The binder, a nanobody, covered a mixed surface on an SseB protein N-terminal domain-containing protein from Leucobacter: a largely hydrophobic patch where a helix meets a strand, flanked by charged side chains and a polar loop. Every structure, gain, loss and tie described here was computed, not measured.

Target sequence: MLNDPLHDTSGLRGARARAGRAAAANARGRDPQRIVPPLLYLPVRLLPDGSRIAERLRTTDERVALLAFTALDRLVGSCGPSQAWAVVEVVALDALQAEQPFDLVAFDPDIPIELLGGGRLS

Starting nanobody: QVQLVESGGGSVQAGGSLRLSCAASGRTYLLQAMAWFRQAPGKERENVAVIRWNNGRTYYAESVKGRFTISRDNAKNTVYLQMNSLKPEDTAVYYCAASDRLSDNYNLEEVYDYWGQGTQVTVSS

Backbone model:
């Protein structure tokens, strides 16, 4: 059963956020729900100075989405086998937001093929 | 972690319009959906409309389709319910709700952990 955080990929315009300092039933609730896990896998970009920034994408309604994956195999499947990544605690997302602003977290997003290359986000 | 404040309720004649607002604050970047529910006297609370946080997709109860519109102002983290062609049957306490759960069914009350205090809408004949 789909959680639909990924459907808004139509707003991705091939732009990737850069390191500017500058994106989270039935009668008794028998409908399946997934809990957001305490740890997330974030695709990152390695900058020339050796620092890393989290990948963010713009939605169709002009918001900035932080890309996050609930499991590493989902990150690799969506971004590719050469995609660099980091693990972040959900409780630390406020601190990440202060360093790299974002408006929402996209969980387990499908990445449009035009944003991929060389086994990673381009 | 998320606080919701509703406003915009009141009394109106049948056929009239009202707009409800719900401002969300706190860790809103984890939200998956916001919704309006209503509870008429002597009845169970029911879903009225849902808006998905990521893609803006909307759902409406059959009794309100074509008359009510849920929308979002991203700059203010505020959700609206525009209620047109109001009927006496729309009289209820309206509740804003928000969910940070990953679910297939955001019309279900159980999915929502964050609730406003409710605002009264009264539609007179």
């Amino acid at each position: 059963m789909l959680n639909d955080p990924l459907h808004d990929t139509s707003g991705l315009r091939g732009a990737r956020a850069r390191a500017g300092r500058a994106a989270a039933a039935n009668a008794r609730g028998r409908d399946p729900q997934r809990i957001v896990p305490p740890l997330l896998y974030l695709p990152v970009r390695l900058l020339p100075d050796g620092s890393r920034i989290a990948e963010r994408l713009r939605t169709t309604d002009e918001r900035v989405a932080l890309l996050a994956f609930t499991a590493l195999d989902r990150l690799v499947g969506s971004c590719g086998p050469s995609q660099a990544w980091a693990v972040v605690e959900v409780v630390a997302l406020d601190a990440l937001q202060a360093e790299q602003p974002f408006d929402l977290v996209a969980f387990d997003p499908d990445i449009p093929i035009e944003l991929l290359g060389g086994g990673r986000l381009s | 972690q998320v606080q919701l404040v509703e406003s915009g309720g009141g009394s109106v004649q049948a056929g009239g319009s009202l707009r409800l607002s719900c401002a969300a604050s706190g860790r809103t970047y984890l939200l998956q959906a916001m919704a309006w529910f209503r509870q008429a006297p002597g009845k169970e609370r029911e879903n009225v409309a849902v808006i998905r946080w990521n893609n803006g997709r909307t759902y409406y109860a059959e009794s309100v389709k074509g008359r009510f519109t849920i929308s979002r102002d991203n700059a203010k983290n505020t959700v609206y319910l525009q209620m047109n062609s109001l009927k006496p049957e729309d009289t209820a306490v309206y509740y804003c709700a928000a969910s940070d759960r990953l679910s297939d069914n955001y019309n279900l009350e159980e999915v929502y952990d964050y609730w406003g205090q409710g605002t009264q809408v009264t539609v007179s004949s």

Residues are numbered sequentially along each chain, not by an antibody scheme. At the start, the binder's CDR1 loop lay on the patch, CDR2 reached target R63, and CDR3 followed the target loop from D31 to V36. Each variant was made from the best design so far, called the parent.

## Variant 1: all three loops

In R27K+N54D+S103N+L108R, the old arginine had bonded to target D94 and the V90 backbone, N54 had rested against target L104, and S103 and L108 had met target D31. The model suggested enhanced recognition, and this variant became the parent.

In a shifted pose, K27 kept the salt bridge to target D94 and the D54 backbone bonded to target R63, while N103 and R108 only grazed the target. These contacts did not readily explain the gain.

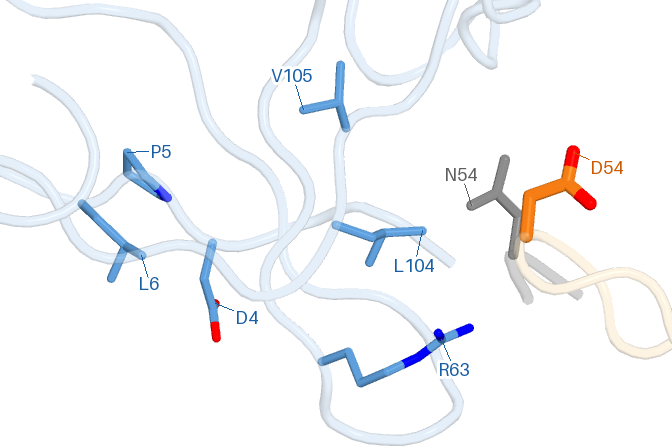
N54D near target R63 and L104, with the old side chain gray, the new one orange and target residues blue. Here and below, any dashes link polar atoms that lie close in one sampled model; the discussion ignores those that don't recur across predictions.

## Variant 2: Y29 and CDR3

Y29R+N103I+D104S+V111I replaced three residues with little or no contact, plus a tyrosine that lay against target L93, Q97, F102 and L104 and hydrogen-bonded to target D94 and V105. Predicted affinity fell far below the parent's.

No reliable pose emerged. A charged arginine probably suited the tyrosine's hydrophobic surroundings poorly, though the other replacements may have contributed.

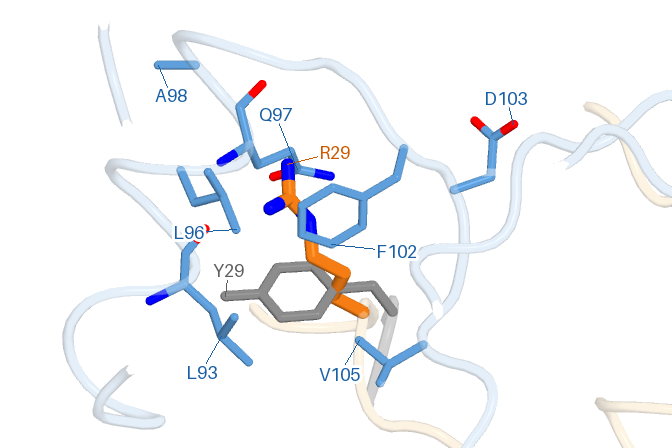
Y29R, overlaid on the parent's pose, among target L93, Q97 and F102.

## Variant 3: smaller CDR3 side chains

L102A+N103S shortened a lightly touching asparagine and a leucine that nestled against target R34, V36 and F107, pairing backbones with the first. The computed verdict was a large loss.

The binder shifted: A102 paired with the target Q33 backbone, and binder Q32 left target F107 for I35. Alanine was probably too short to fill the leucine's place.

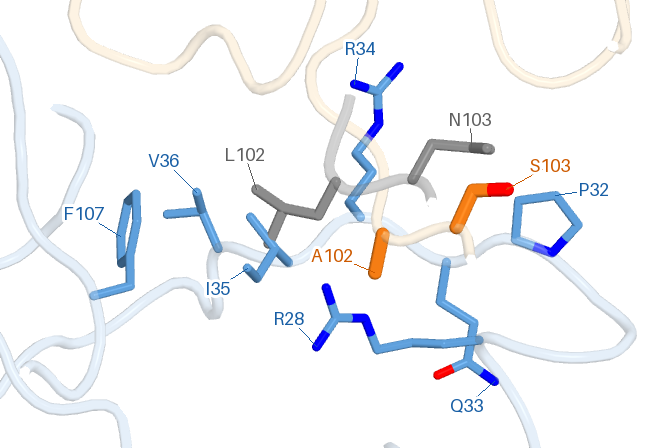
L102A+N103S beside target Q33, R34, V36 and F107.

## Variant 4: two reversions

D54N+N103S restored two starting residues. The D54 backbone had bonded to target R63, and N103 had brushed target P32 and Q33. Recognition was expected to deteriorate.

N54 kept the bond and regained contact with target L104, while S103 skimmed target P32. At least one of D54 and N103 therefore seemed useful, for reasons the contacts left unclear.

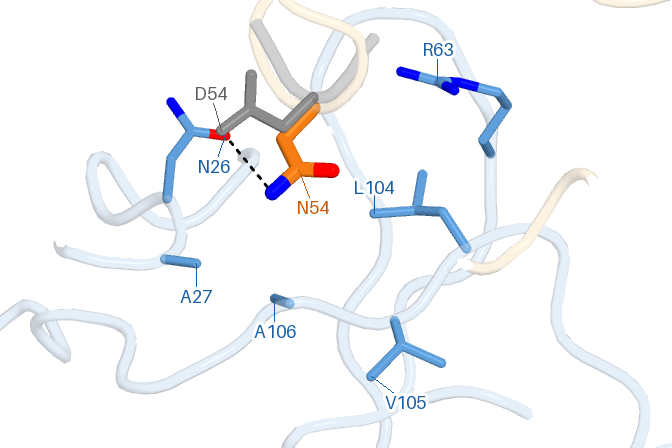
D54N near target R63 and L104.

## Variant 5: a pair of leucines

L30E+L102V changed two leucines that both leaned on target F107. According to the structural model, binding decreased sharply.

The binder could not be placed with confidence. A carboxylate beside the aromatic ring, a shorter side chain at 102, or both may have disrupted this hydrophobic cluster.

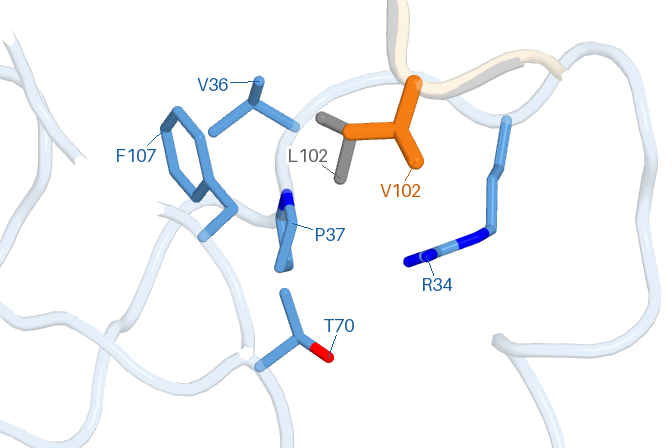
L102V, overlaid on the parent's pose, near target V36 and F107.

## Variant 6: aromatic rings

L30Y+L102F put rings in place of the same leucines around target F107. The model suggested that this severely hindered recognition.

Again there was no dependable pose. Hydrophobic character alone was apparently insufficient, and one or both rings may have been too bulky.

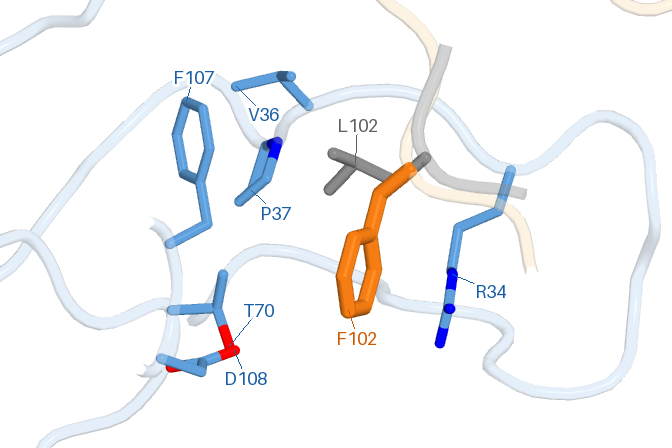
L102F beside target R34, V36 and F107.

## Variant 7: W53 and E110

W53G+E110D removed a tryptophan whose backbone bonded to target R63 and shortened a glutamate that grazed target Q33. Affinity was predicted to stay about the same, and the parent was retained.

Although the pose moved, both contacts survived. A backbone hydrogen bond needs no particular side chain, which may explain why glycine sufficed.

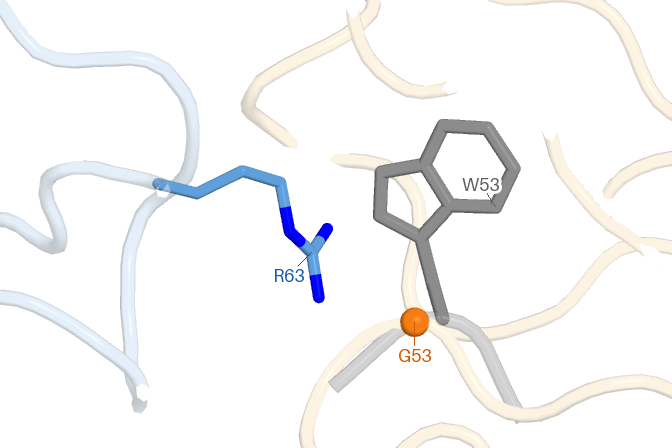
W53G beside target R63.

## Variant 8: the far end of CDR3

N107P+Y114K replaced two residues with no lasting target contact. The predicted verdict was a gain, and both replacements were carried forward.

Neither new residue engaged the target, but the binder's N103 backbone gained a hydrogen bond, and its D104 a salt bridge, to target R34. The effect was probably indirect, perhaps through proline restricting the loop or lysine altering its base.

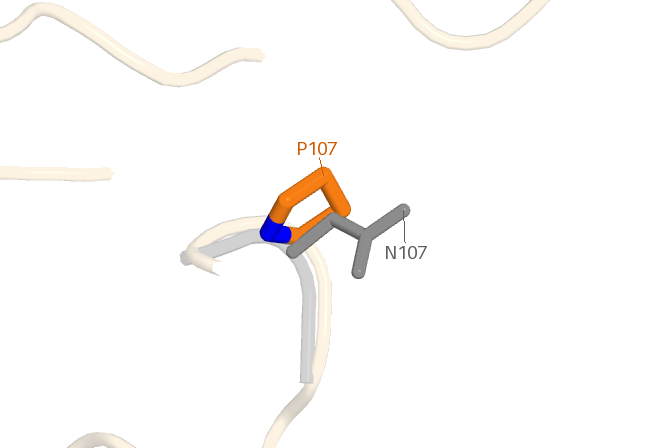
N107P, with no target residue close enough to draw.

## Variant 9: N105 and V111

Before N105D+V111L, the asparagine had brushed target R34 and the valine had lacked a steady partner. Recognition was expected to improve, and this variant became the parent.

D105 made no stable contact, but L111 reached target Q33. Binder R101 gained contacts with target Q33 and I35, and N103 bonded to the target P32 backbone, although the two bonds gained in variant 8 were lost. The longer leucine, the new charge or both may have reseated CDR3.

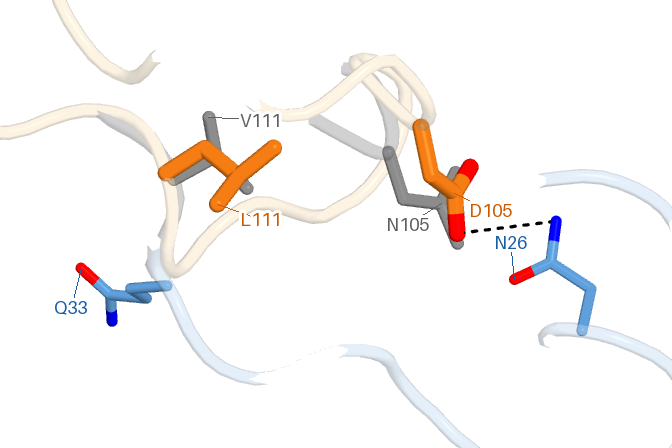
N105D+V111L near target N26 and Q33, with the earlier binder overlaid on the new pose.

## Variant 10: two arginines

R52N+R101P removed one arginine that skimmed target R16 and another that bonded to target Q33 and lay against I35. Modelled binding decreased steeply.

No trustworthy pose was found. Proline may have distorted the backbone beside binder L102 as well as removing contacts, but its effect was not isolated.

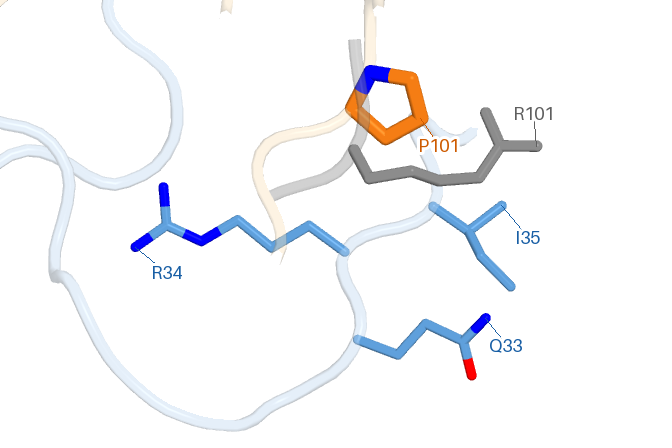
R101P beside target Q33, R34 and I35.

## Variant 11: fewer polar groups

Y29F+N103V changed the tyrosine that bonded to target D94 and the asparagine that now bonded to the backbone of target P32 and R34. The model suggested much poorer recognition.

In a shifted pose, F29 kept most of the ring's packing and V103 touched target P32 and Q33, but those hydrogen bonds were gone. Packing apparently could not substitute for polar contacts at one or both sites.

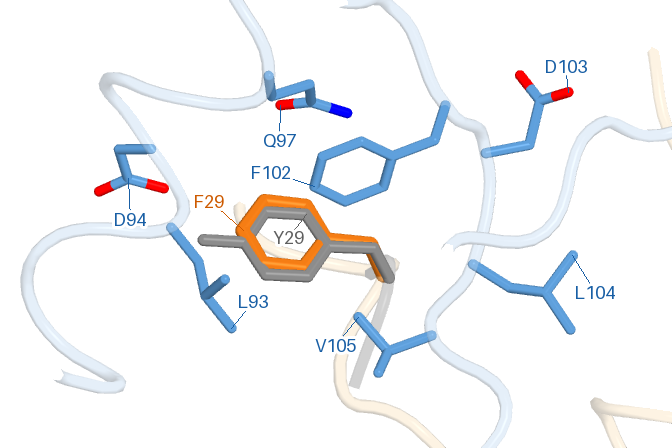
Y29F among target L93, D94, Q97 and F102.

## Variant 12: R57 and L102

R57S+L102R replaced an arginine without a steady partner and the leucine seated on target R34, V36 and F107. Predicted affinity was greatly reduced relative to the parent.

R102 formed a salt bridge with target D108 but approached the like-charged target R74 and left V36. The pose moved, and binder R101 and N103 lost hydrogen bonds. The salt bridge probably could not repay the lost hydrophobic fit.

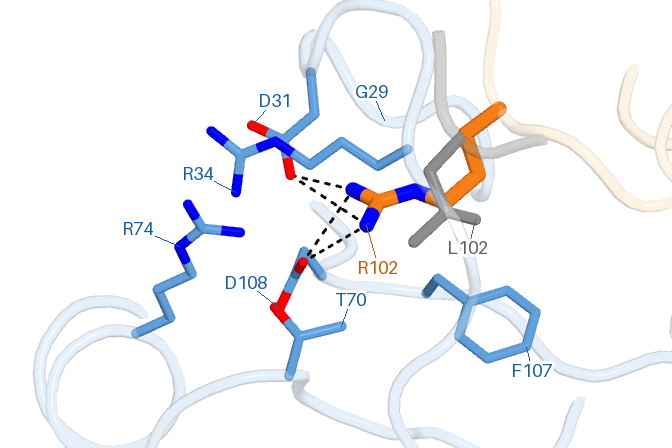
L102R near target R74, F107 and D108.

## Variant 13: L30 and central CDR3

L30I+L102A+N103D+D105E altered both leucines on target F107, the asparagine bonded to the target loop, and an unengaged aspartate. The computed verdict was a heavy loss.

The pose was uncertain. L102A was a plausible cause, as in variant 3, though it was never tested alone.

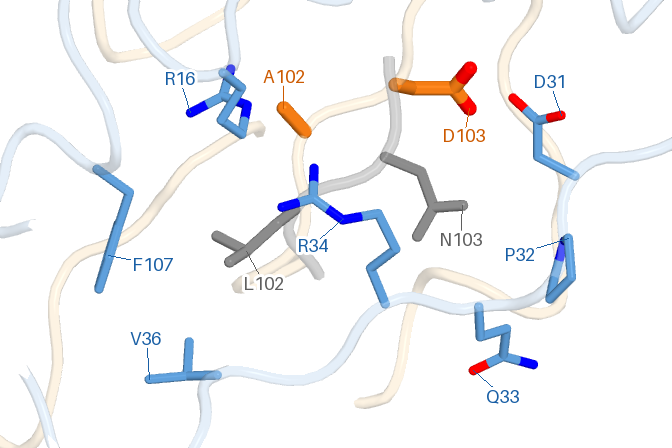
L102A+N103D, overlaid on the parent's pose, near target P32, R34 and F107.

## Variant 14: Y29 and central CDR3

Y29R+R101Q+N103L+D105H replaced the tyrosine in the hydrophobic patch, two residues holding the target loop around Q33, and the free D105. Recognition was expected to deteriorate drastically.

No convincing pose remained, perhaps because the CDR1 and CDR3 contacts were disturbed together.

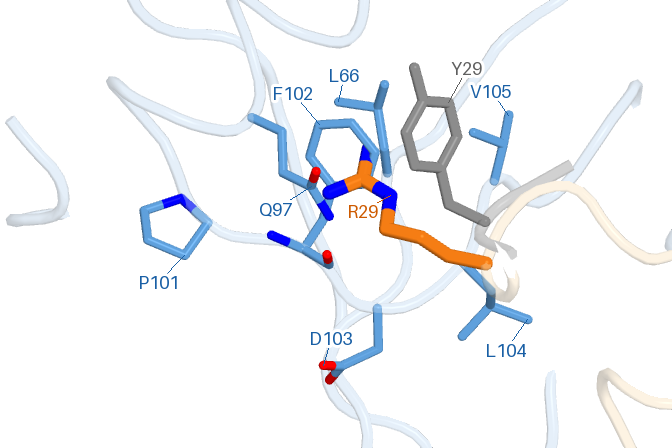
Y29R, overlaid on the parent's pose, near target Q97, F102 and L104.

## Variant 15: R57 and three CDR3 neighbours

In R57W+L102E+N103A+D104L, the old arginine had made no regular contact, L102 and N103 had gripped target R34, and D104 had touched target A19. According to the model, binding decreased greatly.

With no reliable pose to inspect, one likely cause was glutamate's charge in the leucine's hydrophobic seat.

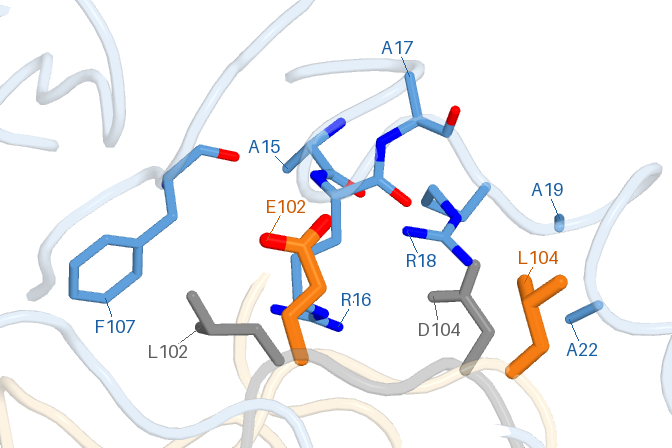
L102E+D104L, overlaid on the parent's pose, near target A19 and F107.

## Variant 16: R101 and D104

R101L+D104G changed the arginine on target Q33 and I35 and the aspartate on target A19. The model suggested that this hindered recognition.

L101 lay against target Q33 and I35 without the hydrogen bond, G104 only brushed target Q33, and binder N103 lost its hold on target R34. Fewer polar contacts along this loop or greater flexibility may have been responsible.

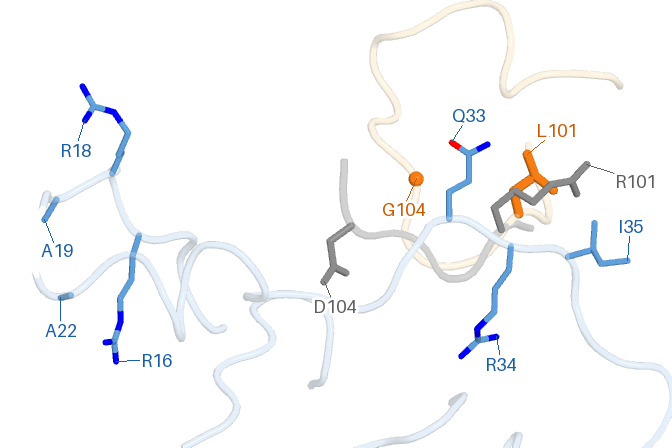
R101L+D104G near target A19, Q33 and I35.

## Variant 17: the interface rim

In R52S+Y106F+E110D+L111V, the first two residues had made little or no contact. E110 had formed a salt bridge with target R30, and both it and L111 had met target Q33. Affinity was predicted to drop below the parent's.

Of the new residues, only V111 even grazed the target, and binder N103 lost its bonds to the target backbone. The shorter side chains at 110 and 111 probably lacked reach. E110D had been tolerated in variant 7, before that salt bridge existed.

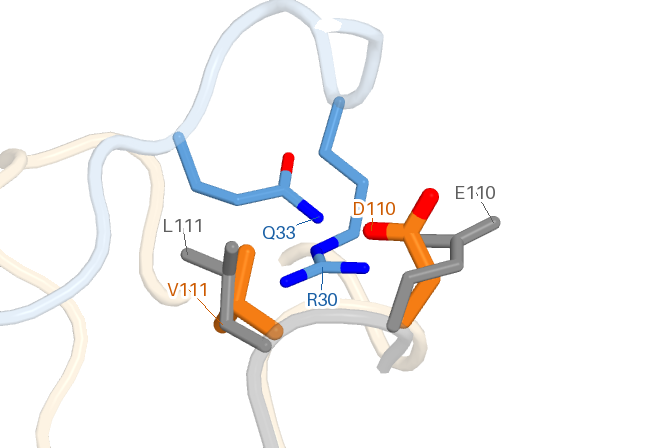
E110D+L111V beside target R30 and Q33.

## What this target wants

The best design was variant 9, predicted to bind far better than the start. It carried R27K+N54D+S103N+N105D+N107P+L108R+V111L+Y114K.

Final sequence: QVQLVESGGGSVQAGGSLRLSCAASGKTYLLQAMAWFRQAPGKERENVAVIRWDNGRTYYAESVKGRFTISRDNAKNTVYLQMNSLKPEDTAVYYCAASDRLNDDYPREELYDKWGQGTQVTVSS

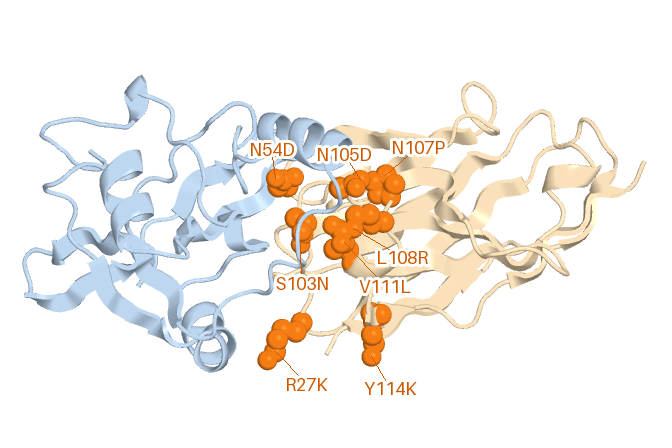
The final complex, with the target pale blue, the binder pale orange and side chains that differ from the start as orange spheres.

The predictions favored keeping two binder anchors. One was tyrosine at 29, with its ring in the helix-and-strand patch and its hydroxyl available to target D94. The other was leucine at 102, set against target R34, V36 and F107, with binder L30 and Q32 also on that ring.

Around them, the favored design had a positive residue at 27 for target D94, and arginine at 101 and asparagine at 103 to hydrogen-bond with the target loop. Glutamate at 110 and leucine at 111 were long enough to reach target R30 and Q33, whereas the side chain at 53 appeared dispensable.

The predictions disfavored charge at either anchor, smaller or bulkier residues at 102, and stripping hydrogen-bonding groups from CDR3. Because replacements always came in groups, these preferences remain inferences, but every predicted gain left the anchors intact and adjusted the loops around them.